# Nanobody edits against a DUF1659 domain-containing protein

Target, a DUF1659 domain-containing protein from Bacillota (possibly a single domain of it): MAVSTEIVRSQLQLVLENGQDEKGNTIFRTKSFNNIKITASEDQLYRVATAMAPLQQHLLYAVERNDNSILIDL

Starting nanobody, numbered sequentially along the chain: QVQLQESGGGLVQAGGSLRLSCTTSGLNADDYLMSWFRQAPGEEREFVGAIVVSLGIIDYADSVKGRFTISRDNAKNTFYLQMNSLKTEDTAVYYCAALDLNSYPNPGQYDYWGQGTQVTVSS

The predicted pose of the binder on its target:
């Protein structure tokens, strides 16, 4: 029995600074792009994120890729 | 060489619809972020929406979400901006722009721009 994983869905998230709370802690918000192509490279996704972040009018704190996988018995 | 040409602008009544076209030459759409911008007189250029075909990404400014739709016809090398439920505040010159995803230019600085097409929304 050989179990493998296959990515079936990918999401790009831009984590943006969105001001501060009353205690001075940075508030973050997430801009998400669902169902991106699973074959997208990390370089391509980062370049898109850095090109799109200025258009959000908030400072880009982080770029995240979330992948969902299924487990398959071969 | 990359060239972008907008068309389809004109005069339309508020509540109406208009479709803009951006015809491209000299680029492979898979390598570019394609965006629409607009600029009204005396105002800064404003982002409208963007598409990254190679990654399946489409985004819109909050002011146009639900009213504007970006699409592509790959067979014709054309990107569209479908504008529905138009308001007088949508009056502007509309530009398409392209950013090369395989180069490292200044962030947010687009490599190519069209000449613009005027959209005027009357009340």
């Amino acid at each position: 029995m050989a179990v493998s994983t296959e990515i079936v869905r990918s999401q790009l998230q831009l984590v943006l600074e969105n001001g501060q709370d009353e205690k001075g802690n940075t508030i973050f918000r997430t801009k998400s792009f669902n169902n991106i192509k699973i074959t997208a490279s990390e370089d391509q996704l980062y370049r898109v994120a850095t090109a799109m972040a200025p258009l959000q009018q908030h400072l880009l704190y982080a770029v995240e890729r979330n992948d969902n996988s299924i487990l398959i018995d071969l | 060489q990359v060239q972008l040409q907008e068309s389809g602008g004109g005069l339309v009544q508020a509540g109406g619809s208009l479709r803009l076209s951006c015809t491209t030459s000299g680029l492979n759409a898979d390598d570019y972020l394609m965006s629409w911008f607009r600029q009204a007189p005396g105002e800064e250029r404003e982002f409208v929406g963007a598409i990254v075909v190679s990654l399946g990404i489409i985004d819109y400014a909050d002011s146009v979400k639900g009213r504007f739709t970006i699409s592509r016809d790959n067979a014709k090398n054309t990107f569209y901006l479908q504008m529905n439920s138009l308001k007088t505040e949508d009056t502007a010159v509309y530009y398409c722009a392209a950013l090369d995803l395989n180069s490292y230019p200044n962030p947010g600085q687009y490599d190519y721009w069209g000449q613009g097409t005027q959209v005027t929304v009357s009340s």

All structures here are modeled, and every verdict on binding is a prediction from a computed interface score, not a measurement.

## Mutant 1: Y110F

Binder Tyr110, in CDR3, only grazes Leu55 on a target helix. With its hydroxyl removed, the mutant scores level with the starting design. Phe110 rests more fully against that leucine, but the extra contact brings no clear gain, so the start remains the best design so far.

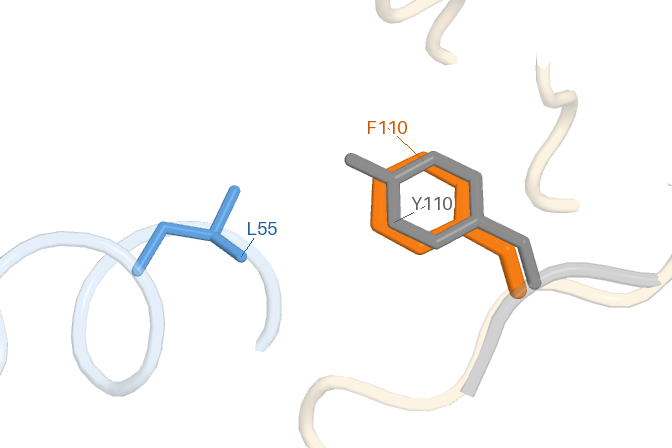
Y110F beside target Leu55, with the old side chain gray, the new one orange and target residues blue. Throughout, dashed lines are the polar contacts of just the one model drawn; only those that persist from model to model count as bonds in the text.

## Mutant 2: L33I, L55Q, L101R, G108L

Binder Leu33 (CDR1) lies against target Met52. Binder Leu55 (CDR2) contacts target Ala40 and Val48 and makes a backbone-to-backbone hydrogen bond with Lys37. In CDR3, Leu101 touches target Val48 and hydrogen-bonds through its backbone to Arg47, while Gly108 skims target Thr50, Ala51 and Pro54.

The mutant scores far below the start and is dropped. The model cannot place it reliably on the target. Putting polar side chains where two leucines met a nonpolar surface is a plausible cause, though no edit is isolated.

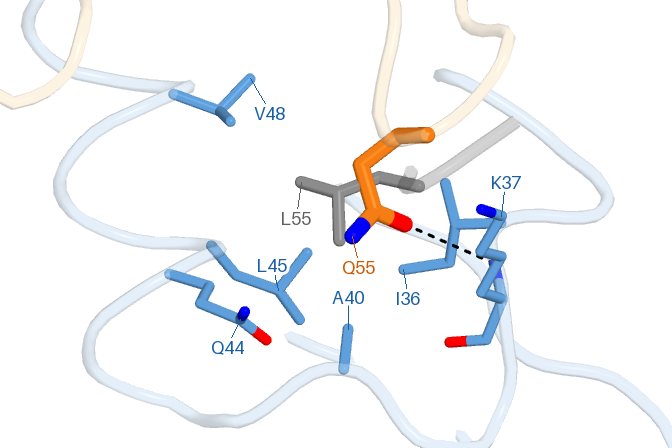
L55Q with target Ile36, Lys37, Ala40, Gln44, Leu45 and Val48.

## Mutant 3: G56S

Binder Gly56, in CDR2, brushes the target loop at Asn35 and Lys37. Serine leaves the score essentially unchanged and is not kept. It comes near target Asn34 and Ile36 as well, but all its contacts stay faint, suggesting room for a side chain that serine does little with.

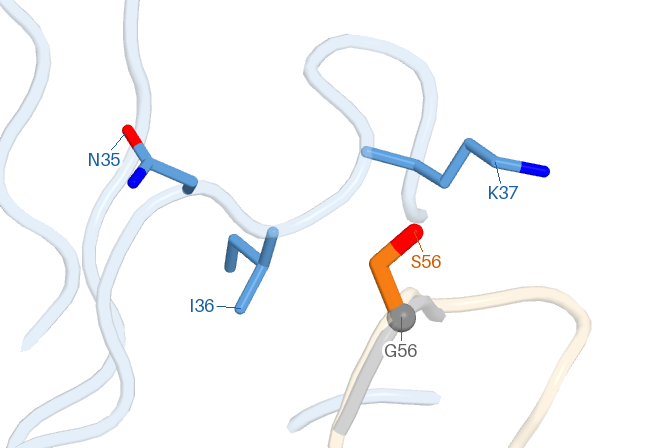
G56S next to target Asn35, Ile36 and Lys37.

## Mutant 4: G108N

Binder Gly108 hovers at the edge of target Thr50, Ala51 and Pro54. By the score, this mutant ties with the start, which stays in place. Asn108 leans on target Pro54, but an amide probably gains little from a nonpolar ring.

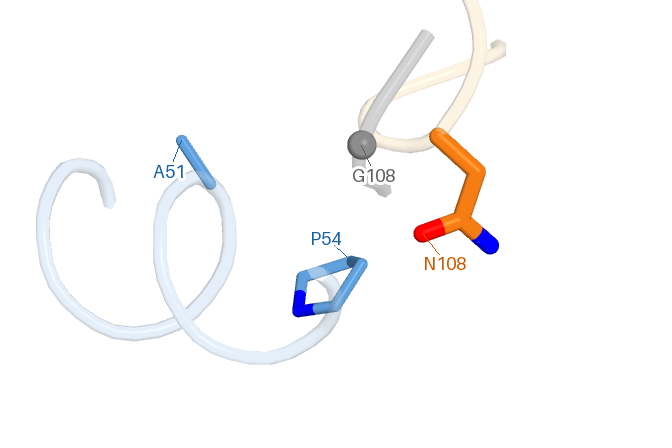
G108N near target Ala51 and Pro54.

## Mutant 5: N102L

Binder Asn102, in CDR3, has only a glancing contact with target Arg47. Leucine here is predicted to stabilize the complex, and the mutant becomes the best design so far. Leu102 is just as loosely in touch with Arg47, so the contacts do not explain the gain.

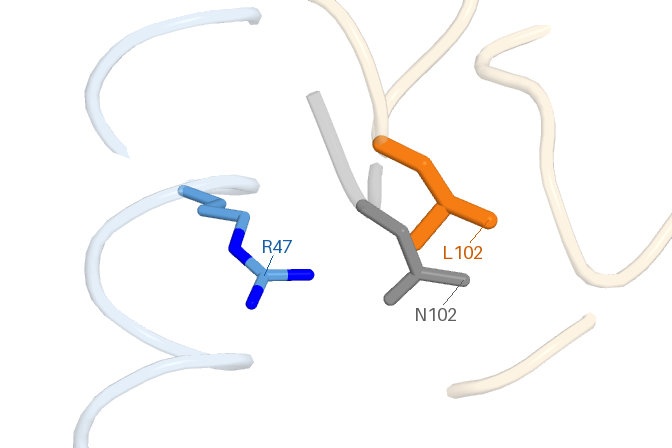
N102L beside target Arg47.

## Mutant 6: S54W, I57G, L102Q, Y104W

In CDR2, Ser54 hydrogen-bonds through its backbone to target Lys37, and Ile57 sits against target Phe33, Ile36 and Met52. In CDR3, Leu102 grazes target Arg47, while Tyr104 lies along that arginine and hydrogen-bonds to it.

The combination is far inferior by the score and is discarded. Trp54 reaches target Gln44, Leu45 and Val48, while binder Leu55 loses Gln44, Leu45 and its backbone bond to Lys37. Gly57 retains only a trace of contact with target Phe33, and Trp104 lies on target Tyr46 and Arg47. The tryptophan at 54 may displace the leucine, and losing Ile57 probably uncovers a hydrophobic patch.

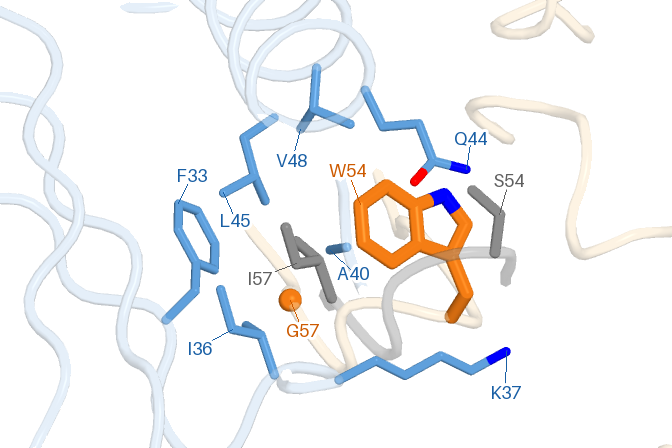
S54W and I57G among target Phe33, Ile36, Lys37, Gln44, Leu45 and Val48.

## Mutant 7: G56N, L102T

Binder Gly56 has no consistent partner in the current model, and Leu102 merely brushes target Arg47. This pair scores above the best design so far and replaces it.

Asn56 hydrogen-bonds to the backbone of target Asn35, while Thr102 stays peripheral. Binder Tyr104 also gains target Tyr46, and Pro105 settles on target Thr50 and Ala51. Either the new bond or a better-seated CDR3 could be responsible.

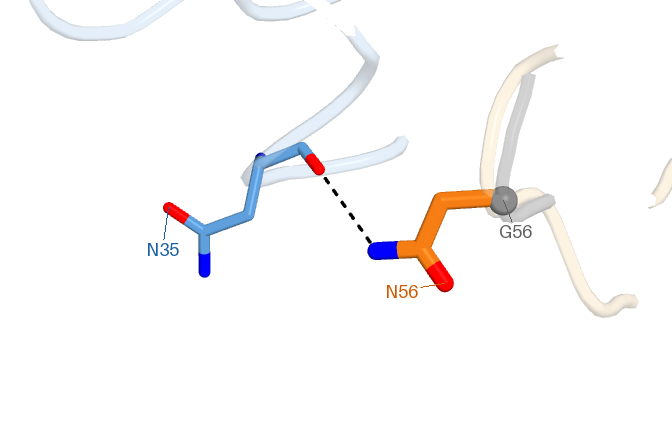
G56N alongside target Asn35.

## Mutant 8: S35R, S54F

Binder Ser35, in CDR1, is just within reach of target Leu55, and Ser54 now hydrogen-bonds to target Gln44. Together the edits are predicted to destabilize the complex, so neither is kept.

Arg35 presses on target Leu55, and Phe54 trades the hydrogen bond for packing against Gln44. Binder Leu99 loses target Ala51, Pro105 loses Thr50, and Tyr104 shifts from Tyr46 toward Thr50 and Ala51. The added bulk may unseat CDR3, and arginine is an awkward partner for leucine.

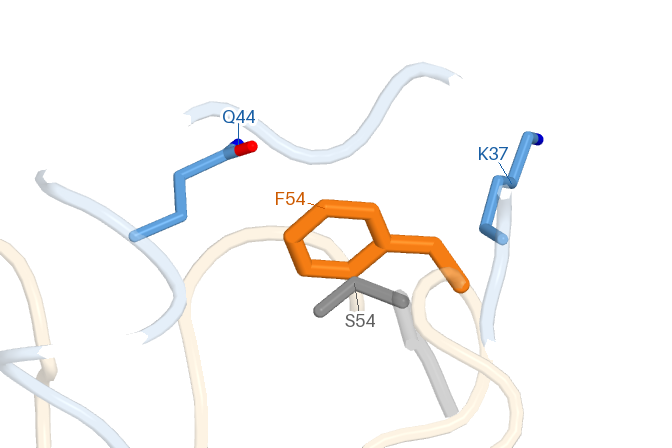
S54F with target Lys37 and Gln44.

## Mutant 9: L99F

Binder Leu99, in CDR3, covers Ala51 on the target helix. The mutant scores below the best design so far and is set aside. Phe99 still meets that alanine, but binder Leu33 moves from it to target Met52, and binder Leu55 loses target Leu45 and Val48. The larger ring seems to disturb its neighbors' fit.

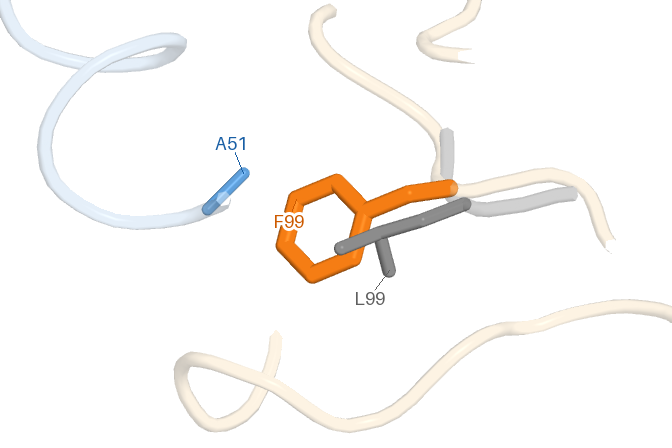
L99F against target Ala51.

## Mutant 10: L55D, L101Y, Y104S, Y110W

Binder Leu55 nestles among target Ala40, Gln44, Leu45 and Val48, with its backbone bonded to Lys37. Leu101 engages target Arg47 and Val48. Tyr104 hydrogen-bonds to target Asp43 and lies over Tyr46 and Arg47, and Tyr110 grazes target Leu55.

A large drop in score rules this mutant out. Asp55 holds no lasting contact, Tyr101 keeps Val48 but not the bond to Arg47, and Ser104 only skims that arginine. Trp110 does rest on target Leu55, but binder Asn56 and Pro105 lose their holds. A carboxylate in a largely nonpolar site is a likely contributor.

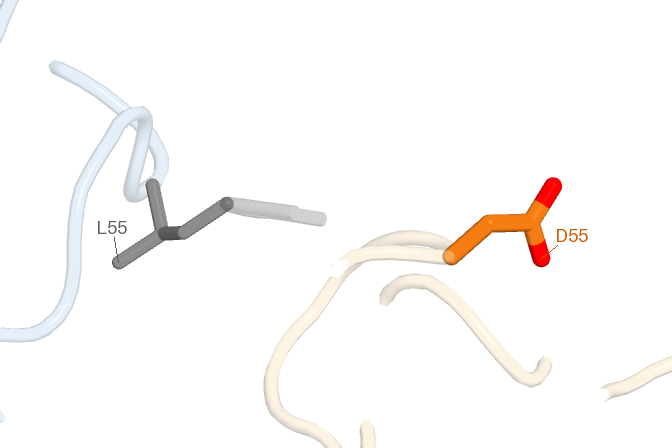
L55D, with the old binder overlaid on the new pose and no target residue near enough to draw.

## Mutant 11: L33E, A50T, Y104R, Y110M

Binder Leu33 sits on target Ala51, while Ala50 (CDR2) and Tyr110 lightly touch target Leu55. Tyr104 contacts target Asp43, Tyr46 and Arg47. These edits are predicted to destabilize the complex greatly and are not carried forward.

Glu33 makes only faint contact with target Ala51, Met52 and Leu55, Thr50 and Met110 remain marginal, and Arg104 finds no stable partner. Both new charges look ill placed, one facing nonpolar side chains and the other near target Arg47.

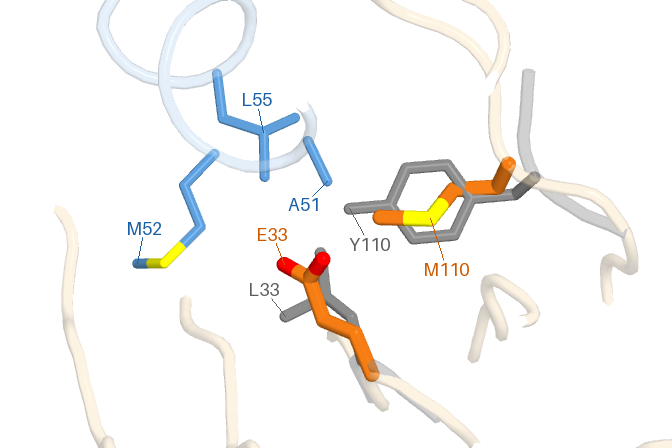
L33E and Y110M by target Ala51, Met52 and Leu55.

## Mutant 12: L55F, Y104Q

Binder Leu55 occupies its site between target Ala40 and Val48, and Tyr104 spans target Asp43, Tyr46 and Arg47. The mutant is inferior by the score, so both residues stay.

Phe55 preserves the backbone bond and most of the packing but misses target Leu45. Gln104 only brushes target Arg47 and Thr50. The ring may fit less well than leucine, although its effect cannot be separated from the change at 104.

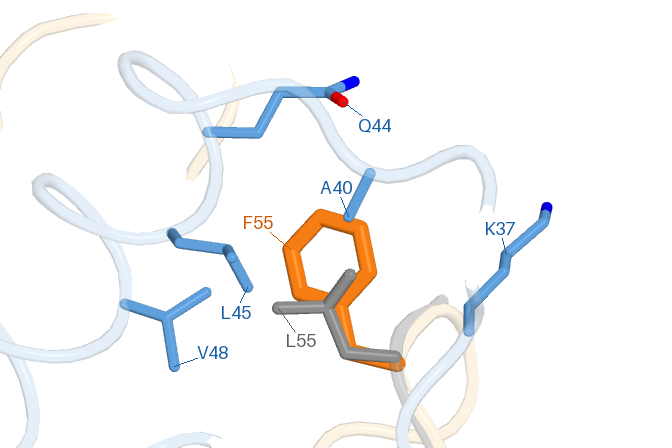
L55F amid target Lys37, Ala40, Gln44, Leu45 and Val48.

## Mutant 13: V53W, N56G, T102L, Y104P

Binder Val53 (CDR2) grazes target Lys37, and Asn56 bonds to the target's Asn35 backbone. Thr102 skims target Arg47, and Tyr104 holds its patch around that residue. The result scores far below the best design so far and is dropped.

Trp53, Gly56 and Pro104 have no persistent contacts, Leu102 stays marginal, and binder Pro105 leaves target Thr50 and Ala51. Proline restricts the backbone, so a second one directly before Pro105 may distort CDR3.

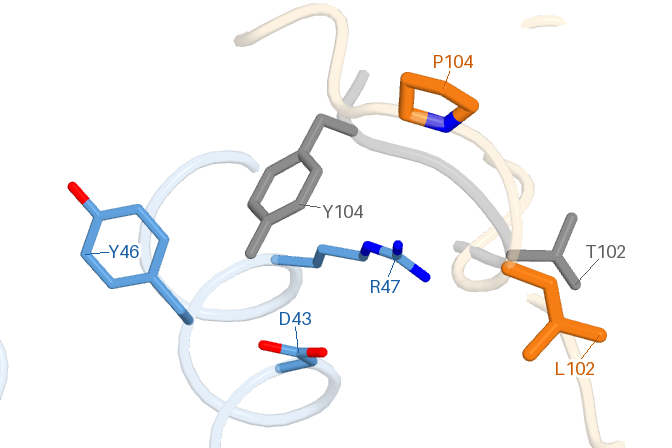
Y104P and T102L near target Asp43, Tyr46 and Arg47.

## Mutant 14: V52W, L55R, T102Q, Y104D

Binder Val52 (CDR2) and Leu55 both contact target Val48, while Thr102 and Tyr104 flank target Arg47. By the score this mutant is far inferior, and it goes no further. No trustworthy binding arrangement emerges. Crowding the nonpolar surface around target Val48 with tryptophan and a charged arginine is one reasonable explanation.

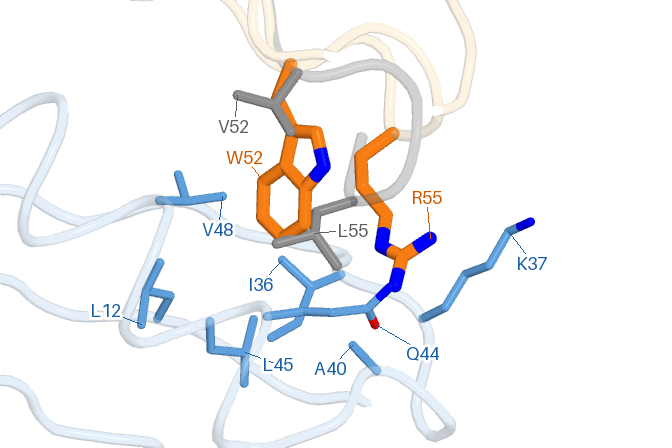
L55R and V52W with target Leu12, Ile36, Lys37, Ala40, Leu45 and Val48.

## Mutant 15: N56G, Y104T

Binder Asn56 supplies the hydrogen bond to target Asn35, and Tyr104 the contacts with target Asp43, Tyr46 and Arg47. The mutant scores on a par with the best design so far, which is retained.

Gly56 loses the bond, Thr104 only grazes Arg47, and binder Leu55 slips off target Ala40. Apparently neither the asparagine nor the tyrosine is essential, so losing Tyr104 need not explain the earlier drops.

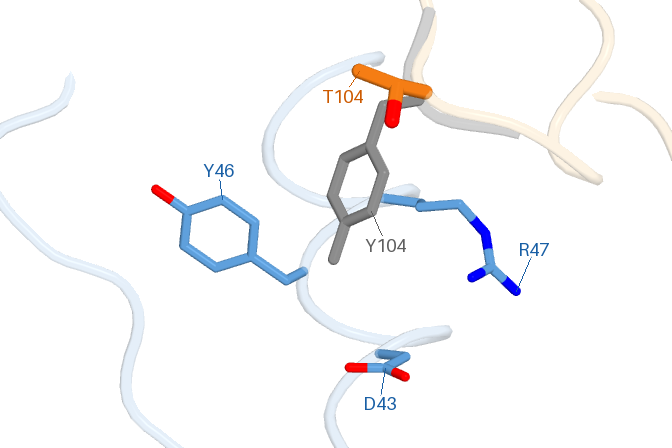
Y104T beside target Asp43, Tyr46 and Arg47.

## Mutant 16: T102E, Y104S

Binder Thr102 lies at the fringe of target Arg47, with Tyr104 more closely against it. The pair is predicted to destabilize the complex and is not adopted.

Glu102 hydrogen-bonds to target Gln44, and Ser104 keeps only slight contact with Arg47. Binder Leu55 loses target Leu45, and Pro105 loses target Thr50 and Ala51. The new bond probably does not repay the lost packing.

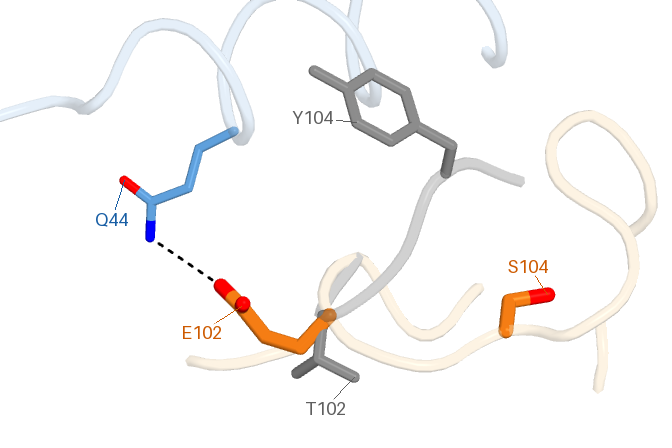
Y104S and T102E with target Gln44, the old binder overlaid on the new pose.

## Mutant 17: P107R

Binder Pro107, in CDR3, rests against target Pro54. The score shows no real change, and proline stays. Arg107 hardly reaches Pro54, and binder Pro105 lets go of the helix, but Asn106 steps in, hydrogen-bonding to target Thr50 and the Arg47 backbone and touching Ala51. The loop appears to swap one set of contacts for a comparable one.

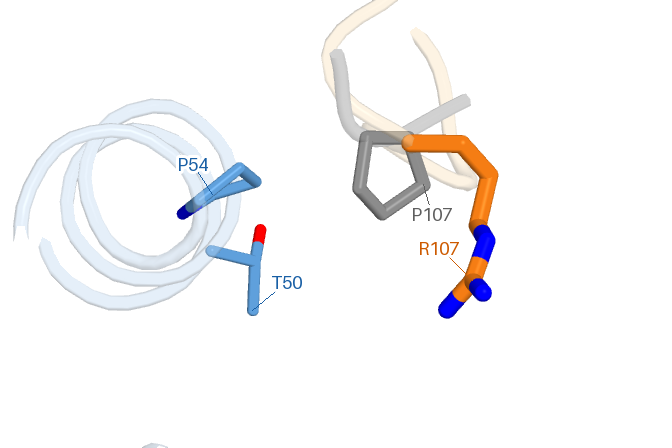
P107R near target Thr50 and Pro54.

## Mutant 18: V53W, S54Q, N56Y, Y104T

Binder Val53 brushes target Lys37, Ser54 bonds to target Gln44, and Asn56 bonds to the target's Asn35 backbone. Tyr104 covers target Asp43, Tyr46 and Arg47. This mutant is superior by the score and becomes the best design so far.

Tyr56 lies against target Ile36 and Lys37, whereas Trp53 has no steady partner and Gln54 and Thr104 make only light contacts. Binder Leu55 gains target Lys37 but loses Leu45 and Val48, Leu33 adds target Met52, and Pro107 adds target Thr50. An aromatic ring suits isoleucine and the hydrocarbon stem of lysine, making Tyr56 an appealing explanation, but it is never tested alone.

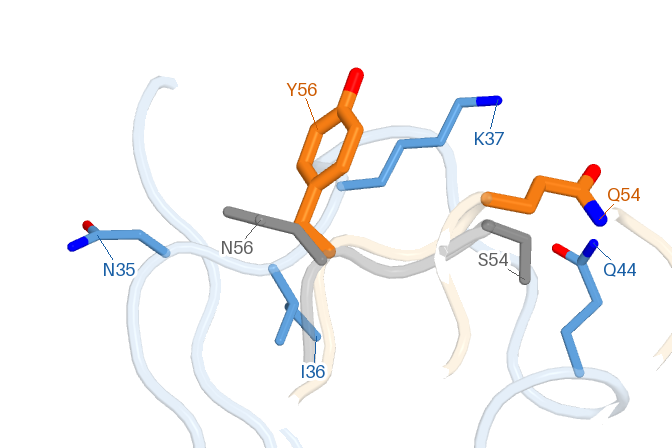
N56Y and S54Q with target Asn35, Ile36, Lys37 and Gln44.

## Mutant 19: V52I, L101A, S103K, P107R

Binder Val52 and Leu101 share target Val48, and Leu101 also bonds through its backbone to Arg47. Ser103 (CDR3) grazes that arginine, and Pro107 contacts target Thr50 and Pro54. The mutant scores far below the best design so far and is discarded.

Ile52 keeps Val48, but Ala101 loses the bond and most of the packing. Lys103 puts a positive charge near target Arg47, and Arg107 has no regular partner. Since P107R alone was neutral in an earlier background, the shortened side chain at 101 and charge repulsion are likelier causes.

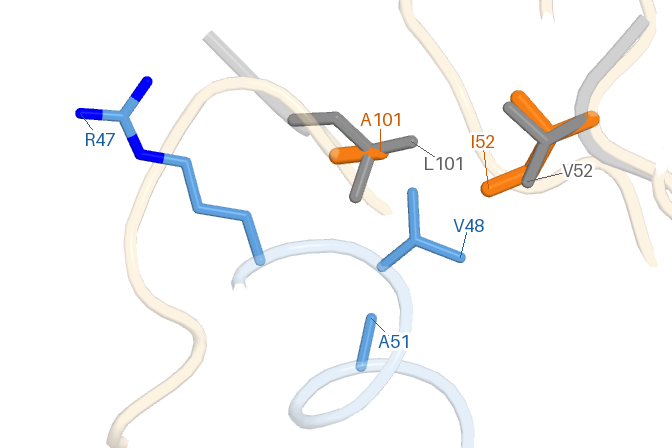
L101A and V52I by target Arg47, Val48 and Ala51.

## The best design and what the target wants

Mutant 18 is the overall best, carrying V53W, S54Q, G56Y, N102T and Y104T relative to the start. It scores far above the starting design, with moderate confidence in the predicted interface.

Final sequence: QVQLQESGGGLVQAGGSLRLSCTTSGLNADDYLMSWFRQAPGEEREFVGAIVWQLYIIDYADSVKGRFTISRDNAKNTFYLQMNSLKTEDTAVYYCAALDLTSTPNPGQYDYWGQGTQVTVSS

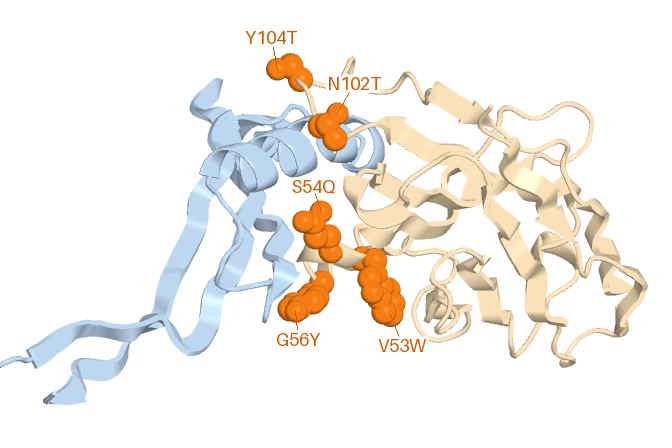
The final complex, with the target pale blue, the binder pale orange and side chains that differ from the start as orange spheres.

The predictions favor moderately sized hydrophobic side chains along the target's helical face. Binder Val52 and Leu101 cover target Val48, Leu33 and Leu99 meet Ala51, and framework Phe37 and Phe47 meet target Leu55. Binder Pro105 and Pro107 lie along the stretch from Arg47 to Pro54.

Toward the target's loop and strand, the models favor leucine at binder 55, with its backbone bonded to Lys37, and isoleucine at 57, against Phe33, Ile36, Val48 and Met52. Tyrosine at 56 accompanies the best score. Binder Asp59 forms a salt bridge with target Lys31 and a hydrogen bond with Gln56, though it is never varied.

Binder positions 102 and 104 can both be threonine, and single edits at 107, 108 and 110 make little difference. The predictions disfavor phenylalanine at 99. With less certainty, because these edits come in groups, they also argue against charged or polar residues at 33, 55 and 101, aromatic bulk at 54 or 55, stripping the side chain at 57 or 101, and positive charge near target Arg47.